# Binding an HPt domain: greasy patches among charges

The target is an HPt domain-containing protein from Spirochaetales. HPt domains are best known for relaying phosphoryl groups in bacterial signalling. The site studied here is built from helices and the loops beside them, and it poses a familiar problem: greasy side chains that want to be buried lie close to charged ones that want a partner or water. A binder has to serve both.

The target sequence: MCEKMLKKIFEKLKFSKIASPESFKAAQDSMLNIINRFAMLDEKSKNLAEKYPEQKKIIHRCFENTKKIEPSVSVRAGKFEQALALQITKVSSAIDKILTNGDEQKFGKELELLERYVRVRTNADNGAGDE

The starting binder, a three-helix miniprotein: NNEYASSDVKERMKRGQELYKIVYDLHQLEKKLAEIAMASLSPEEIKRILKEIRKTAKVLLKRAKKVKAPGKIVKALEEILAIADS

This is the structural model for those sequences.
């Protein structure tokens, strides 16, 4: 009877398949790295304030939203985190280009992708088919 | 660049460190239960172990809820307590 309860508890833990502590630490480190990269982008976006204030606002909103993203051990979240990190770098480069050539359309496309990657990462574990 | 958002980032780091400790303790509980499954125990030893598991799971559940741990962790702890209380 009590031995049966111990077996049930063990099987519940085993079948929960909770990821390792190291996996949770790696997930946390990944999000911290992304937030730090985004903080650098947000600071750089101050250079847009005079000519492109709306684009600066978009970057800042994306940064504030990214700070709210919880770490995740899922493969899906990890893939979107890599895509988001790359897009942060692309937007940083695009700031230099819009200040030089004024190509608002090309910069707008990079911002749409930034917004998309923040959104898909934010929702990586929430909808049908996450996991 | 070590400059980042002040209180929000520090709070995220503290929550992450606590989550690591919770998950570590949960895996240690699983390892202990695997060892116990290999042992021949008296009814009194089993009762003592169940009481210890109940106490540990209660503490871990409170800690997990405080840091908003993933639902899998919270659910596993809630189900362990349901079994231990039955």
């Amino acid at each position: 009877m009590c031995e049966k309860m111990l077996k049930k508890i063990f099987e519940k833990l085993k079948f929960s398949k909770i990821a390792s502590p190291e996996s949770f630490k790696a997930a946390q480190d990944s999000m911290l790295n992304i937030i730090n990269r985004f903080a650098m982008l947000d600071e750089k976006s101050k250079n847009l304030a005079e000519k492109y204030p709306e684009q600066k606002k978009i970057i800042h909103r994306c940064f504030e939203n990214t700070k709210k993203i919880e770490p995740s051990v899922s493969v899906r979240a990890g893939k979107f985190e890599q895509a988001l990190a790359l897009q942060i770098t692309k937007v940083s480069s695009a700031i230099d280009k819009i200040l030089t050539n004024g190509d608002e359309q090309k910069f707008g496309k990079e911002l749409e992708l930034l917004e998309r990657y923040v959104r898909v990462r934010t929702n990586a574990d929430n909808g049908a088919g996450d996991e | 660049n070590n400059e980042y958002a002040s209180s929000d980032v520090k709070e995220r780091m503290k929550r992450g460190q606590e989550l690591y400790k919770i998950v570590y303790d949960l895996h240690q509980l699983e390892k202990k239960l695997a060892e116990i499954a290999m042992a021949s125990l008296s009814p009194e030893e089993i009762k003592r172990i169940l009481k210890e598991i109940r106490k540990t799971a209660k503490v871990l559940l409170k800690r997990a809820k405080k840091v908003k741990a993933p639902g899998k962790i919270v659910k596993a702890l809630e189900e362990i307590l349901a079994i231990a209380d039955s």

On the target, F24, L32 and I35 offered greasy surface on the helices, while L13 and I18 added more from the loops. K25, K67 and E70 brought charge. The starting binder met them mostly with its first helix. Its D8 and R15 formed salt bridges with the target's K67 and E70, L19 and V23 lay against F24, and L26 covered L13 and I18. Its second and third helices reached the target's first residues and I9.

Structures and outcomes alike were computed by a prediction model, so every effect on binding below is a reasonable guess, not a measurement.

## Y4->F + E30->R + A76->I

This variant was predicted to associate less readily than the starting design, which stayed the best design so far. In the loop before helix 1, F4 gained a contact with the target's A39. In helix 1, E30 had touched the target's F10 and L13, and R30 kept only L13. In helix 3, I76 settled against S16 and I18, which A76 had only brushed. Elsewhere, the binder's H27 lost its hydrogen bond to the backbone of I18, which may have contributed to the loss. The three mutations cannot be separated.

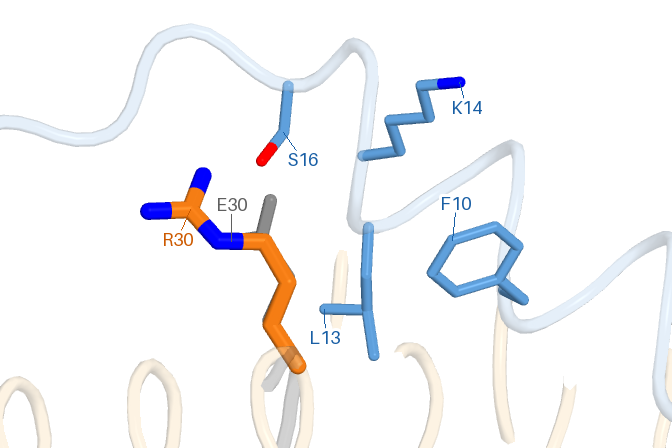
Close-up of E30->R near the target's F10, L13, K14 and S16, with the old side chain gray, the new one orange and the target blue. Here and below, any dashes link polar atoms that lie close in one sampled model; the description keeps to bonds found in a majority of the models.

## A5->V + Y24->K + E30->Q

The triple mutant was predicted to grip the target less tightly, and none of its mutations was kept. V5, near the start of helix 1, lost a faint contact with the target's K67. K24, midway along that helix, still touched P21, as Y24 had. Q30 kept L13 but not F10. A charged lysine is probably a poorer partner for a greasy proline than tyrosine is, though the other two mutations may share the blame.

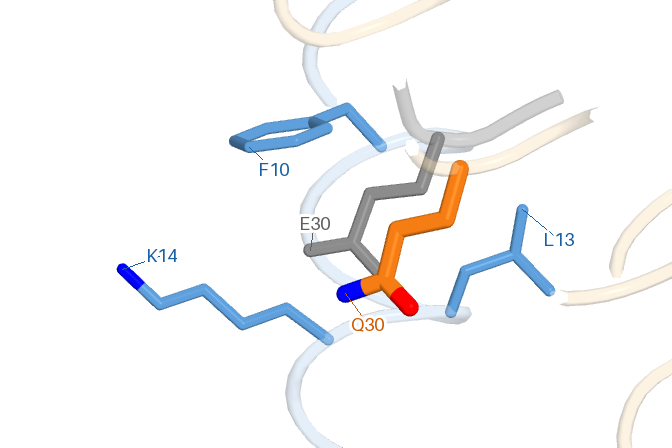
Close-up of E30->Q near the target's F10, L13 and K14.

## V9->I + I46->V + S86->G

In this variant, predicted recognition of the target was intact, and the best design so far was left unchanged. V46, in helix 2, held the same three target residues as I46: C2, E3 and L6. I9, in helix 1, lost light contacts with L32 and I35, and G86, at the chain's end, still grazed M5. The salt bridge from the binder's D8 to K67 disappeared from the model, yet the ranking hardly moved. The swaps at 9 and 46 exchanged one greasy side chain for another of similar size, which probably explains the small effect.

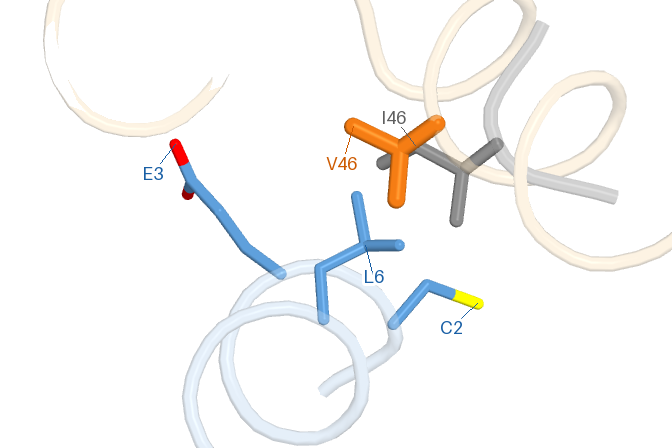
Close-up of I46->V near the target's C2, E3 and L6.

## A5->V + G16->R + A84->F

This variant was predicted to associate far less readily than the best design so far, and it was dropped. G16, in the middle of helix 1, had only grazed the target's Q28. R16 lay against Q28 and P71, and its backbone hydrogen-bonded to Q28. F84, in helix 3, pressed on M5 and I9, while V5 lost its faint touch on K67. More contact did not mean better predicted binding. Two small residues had become large ones, so crowding is a plausible cause, but the set does not show where.

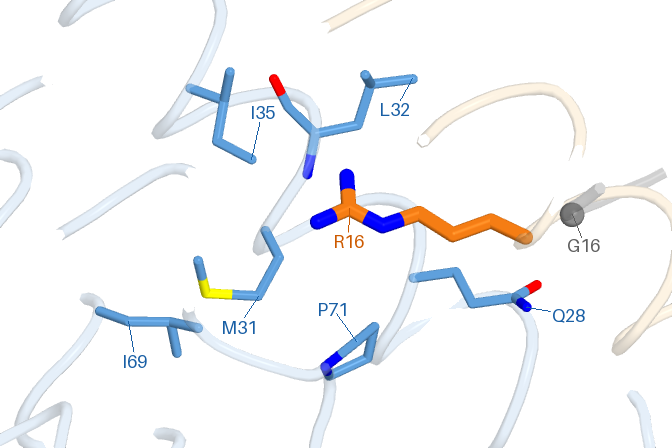
Close-up of G16->R near the target's Q28, M31, L32, I35, I69 and P71.

## Y24->V

The Y24->V form was predicted to grip the target just as tightly, and Y24 was retained. Both side chains rested on the target's P21. Valine is smaller than tyrosine but still greasy, which seems to be enough for this proline.

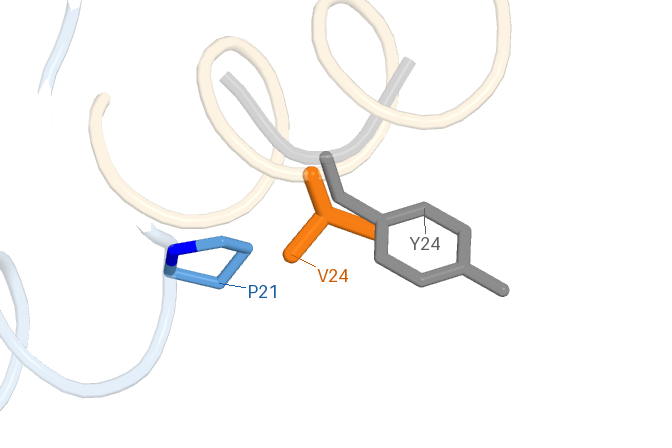
Close-up of Y24->V near the target's P21.

## A57->G

In this variant, predicted recognition of the target was intact, and A57 stayed. Residue 57, in helix 2, had no lasting contact with the target before or after the mutation, which fits the lack of effect.

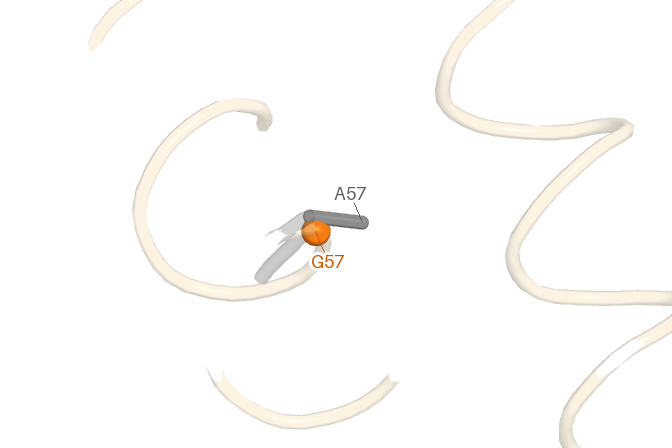
Close-up of A57->G, with no target residue close enough to be drawn.

## G16->N

This variant was predicted to associate more readily than the best design so far, and it replaced it, so N16 was carried forward. Where G16 had only grazed the target's Q28, N16 rested against it, and its backbone formed a hydrogen bond to the same residue. R16 had made that bond too, so the bond alone cannot account for the gain. Asparagine is polar, like Q28, and much smaller than arginine, which may suit this spot. The gain came despite lost contacts from V23 to P21 and from I73 to I18.

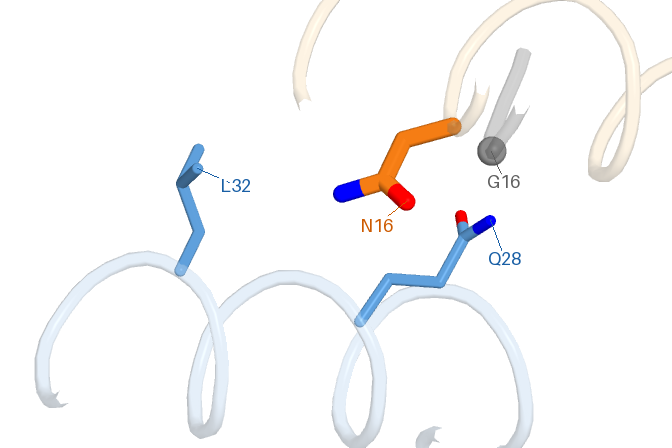
Close-up of G16->N near the target's Q28 and L32.

## Y20->M + E30->I + A84->I

The triple mutant was predicted to grip the target less tightly than the N16 design, which remained the best. M20, in helix 1, kept Y20's contacts with the target's P21 and K25 and added F24 and Q28. I30 kept L13 but lost F10, and I84 still only skimmed M5 and I9. Nearby, the binder's L29 came away from L13 and L33 from F10. Those lost greasy contacts may have outweighed the gains at M20, but no single mutation can be blamed.

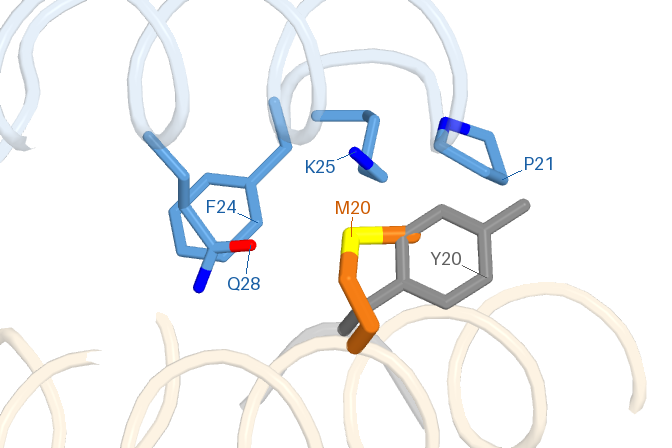
Close-up of Y20->M near the target's P21, F24, K25 and Q28.

## M13->E + E30->R + I83->V

In this variant, predicted recognition of the target was better, and all three mutations were carried forward. The binder also shifted on the target. E13, in helix 1, still touched L32, as M13 had. R30 now lay against F15 and hydrogen-bonded to the backbone of S16. V83, in helix 3, left M5, K8, I9 and K12 for L13 and F15. The binder's L33 and E79 also reached F15. This new cluster around an aromatic residue may underlie the gain. R30 had appeared earlier in a poorer set, so its value seems to depend on its surroundings, and the credit belongs to the three together.

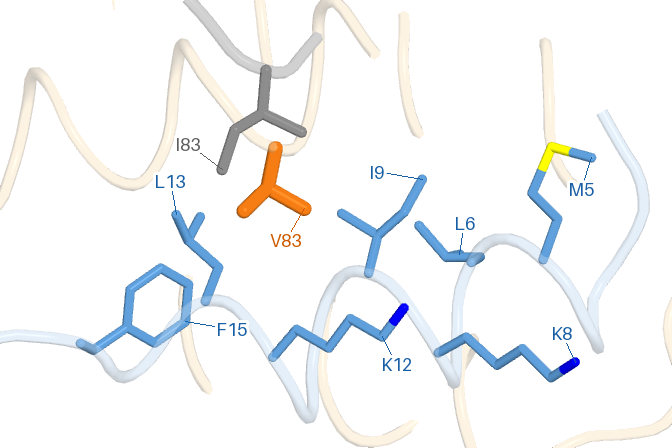
Close-up of I83->V near the target's M5, L6, K8, I9, K12, L13 and F15.

## P70->Y

This variant was predicted to associate far less readily than the best design so far, and P70 was kept. In the loop before helix 3, P70 had rested on the target's E70. Y70 touched E70, F24 and P71, but the binder shifted again. R30 lost both F15 and its hydrogen bond to the S16 backbone, and H27 lost its bond to the backbone of A19. Those losses probably cost more than the tyrosine gained.

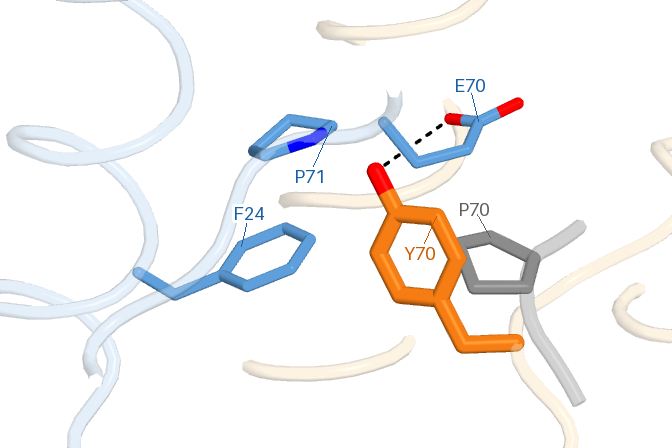
Close-up of P70->Y near the target's F24, E70 and P71.

## Q28->K + I36->V + A76->G

The triple mutant was predicted to grip the target just as tightly, and the best design so far stood. The binder's residue 28 had no lasting contact in either form. V36, late in helix 1, brushed the target's L6 and I9, where I36 had brushed L6 alone. G76, like A76, only skimmed I18. With so little contact at stake, a small effect is unsurprising.

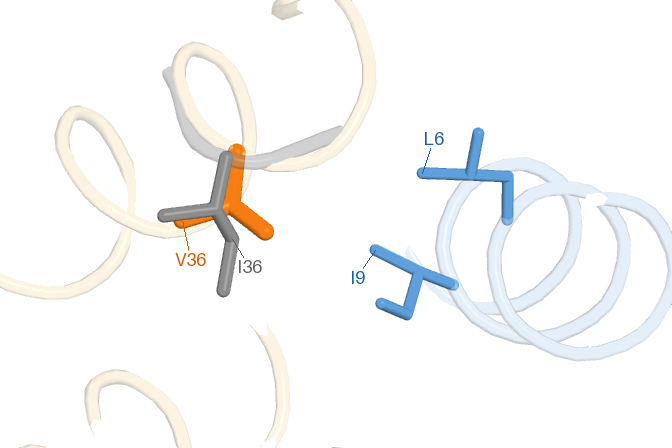
Close-up of I36->V near the target's L6 and I9.

## V9->I

In this variant, predicted recognition of the target was intact, and V9 stayed. Valine and isoleucine both rested on the target's N36. They are alike in polarity and close in size, which fits the result.

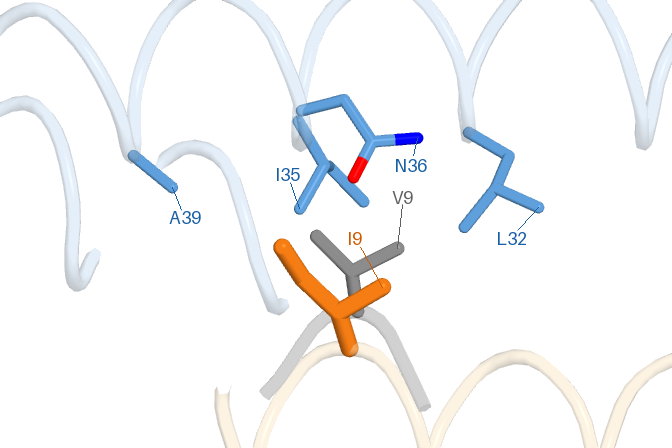
Close-up of V9->I near the target's L32, I35, N36 and A39.

## I36->Y

This variant was predicted to associate as readily as the best design so far, and I36 was retained. Y36 is larger and aromatic, yet it only grazed the target's L6, just as I36 had. The position probably lies too far out for its side chain to matter much.

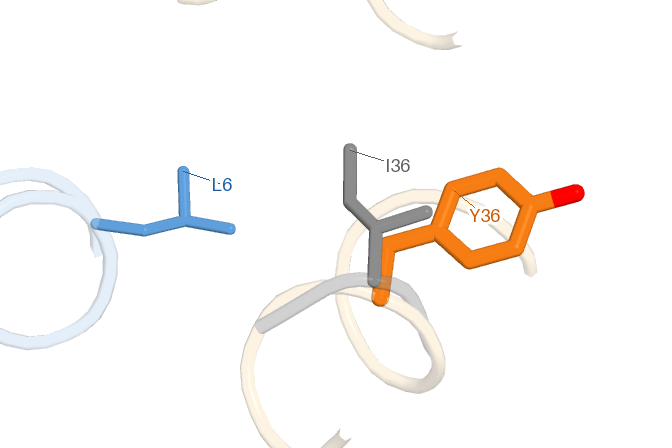
Close-up of I36->Y near the target's L6.

## L19->I

The L19->I form was predicted to grip the target just as tightly, and L19 stayed. Both side chains, in helix 1, covered the target's F24. They are equally greasy and the same size, which probably explains the tie, even though the binder's L33 lost its contact with F15.

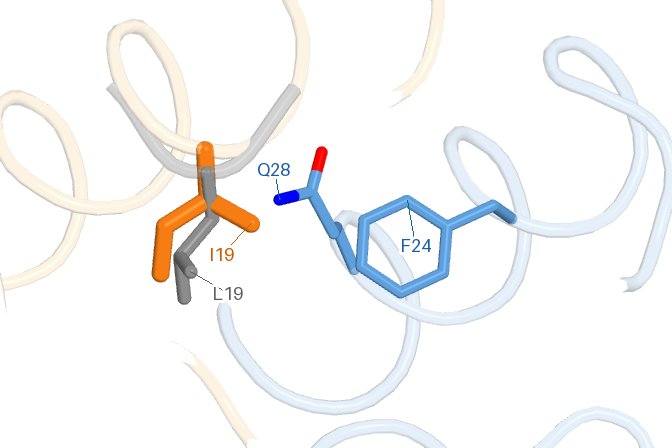
Close-up of L19->I near the target's F24 and Q28.

## L19->M + H27->L + P70->V

In this variant, predicted recognition of the target was poorer, and nothing was carried forward. M19 still covered F24, and V70 still touched E70. L27, in helix 1, kept P21 and added I18 and S20, but it could not replace H27's hydrogen bond to the backbone of A19. That missing bond is a reasonable suspect, though not an isolated one.

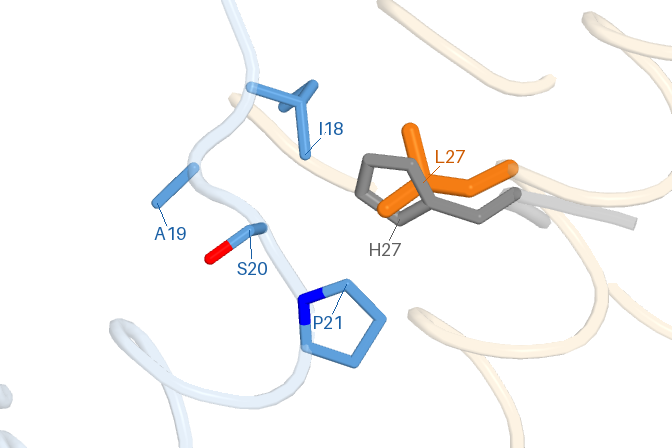
Close-up of H27->L near the target's I18, A19, S20 and P21.

## L26->G + H27->T + K75->E

This variant was predicted to associate less readily than the best design so far, which stayed as it was. G26, in helix 1, lost L26's contact with the target's I18. T27 kept P21 but not the hydrogen bond to the A19 backbone. E75, in helix 3, lost a faint touch on S16. L33 and E79 also came away from F15. Glycine has no side chain to cover a greasy isoleucine, which may be part of the cost.

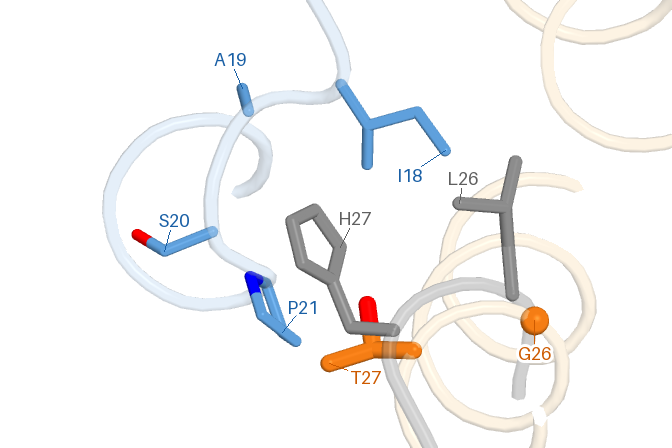
Close-up of H27->T and L26->G near the target's I18, A19, S20 and P21.

## K47->M

The K47->M form was predicted to grip the target just as tightly, and K47 was kept. K47, in helix 2, had no lasting contact, and M47 only brushed the target's C2. So slight a touch probably adds little.

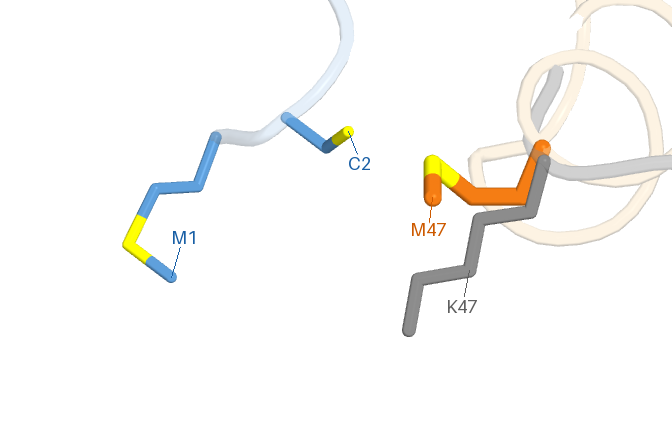
Close-up of K47->M near the target's M1 and C2.

## L19->V + L26->A + A37->I

In this variant, predicted recognition of the target was poorer, and the mutations were dropped. V19 still covered F24, but A26 only skimmed I18. I37, at the end of helix 1, gained I9 and F10. Meanwhile R30, L33 and E79 all lost F15. The shorter side chain at 26 and the loss around F15 may both have contributed.

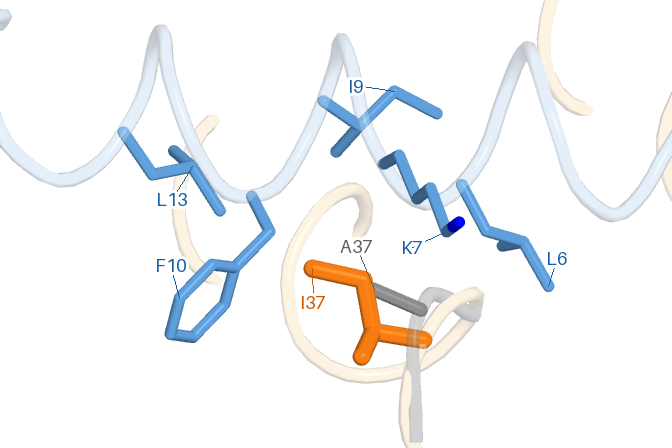
Close-up of A37->I near the target's L6, K7, I9, F10 and L13.

## The best design overall

The best design overall was the starting binder with M13->E, G16->N, E30->R and I83->V. It was predicted to bind far more tightly than the start.

The final binder sequence: NNEYASSDVKEREKRNQELYKIVYDLHQLRKKLAEIAMASLSPEEIKRILKEIRKTAKVLLKRAKKVKAPGKIVKALEEILAVADS

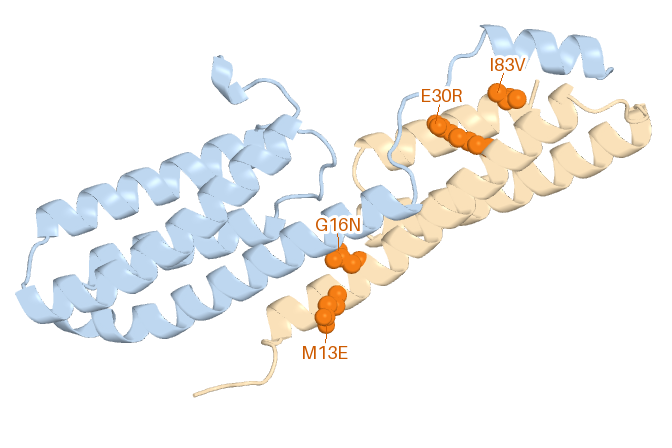
The whole final complex, with the target pale blue, the binder pale orange and the side chains that differ from the start shown as orange spheres.

## What this target wants from a binder

The predictions favored a first helix that carries most of the interface. Position 16 gave the clearest lesson: small, polar asparagine beside the target's Q28 was preferred to glycine, while arginine appeared only in a much poorer set. Position 19 needs a greasy side chain over F24. Isoleucine served as well as leucine, while methionine and valine were tried only in poorer sets. Position 24 needs something that can cover P21, and valine matched tyrosine there.

At 26, leucine over I18 looks worth keeping, since both smaller replacements sat in poorer sets. At 27, the same holds for histidine, whose side chain bonds to the backbone of A19. Neither was tested alone. E13, R30 and V83 worked as a group, with R30 and V83 gathering around F15, so they are best kept together. D8 and R15 pair with K67 and E70 in the final model, but neither was mutated, so their worth is untested.

The predictions warn most clearly against tyrosine at position 70, where proline did far better. They also suggest caution with bulk at 84, where both larger residues came in poorer sets. Positions 9, 36, 47 and 57 tolerated the single changes tried, which leaves them free for other needs. The broadest lesson is that added contacts did not guarantee a better prediction: what a mutation disturbed elsewhere often seemed to matter as much as what it touched.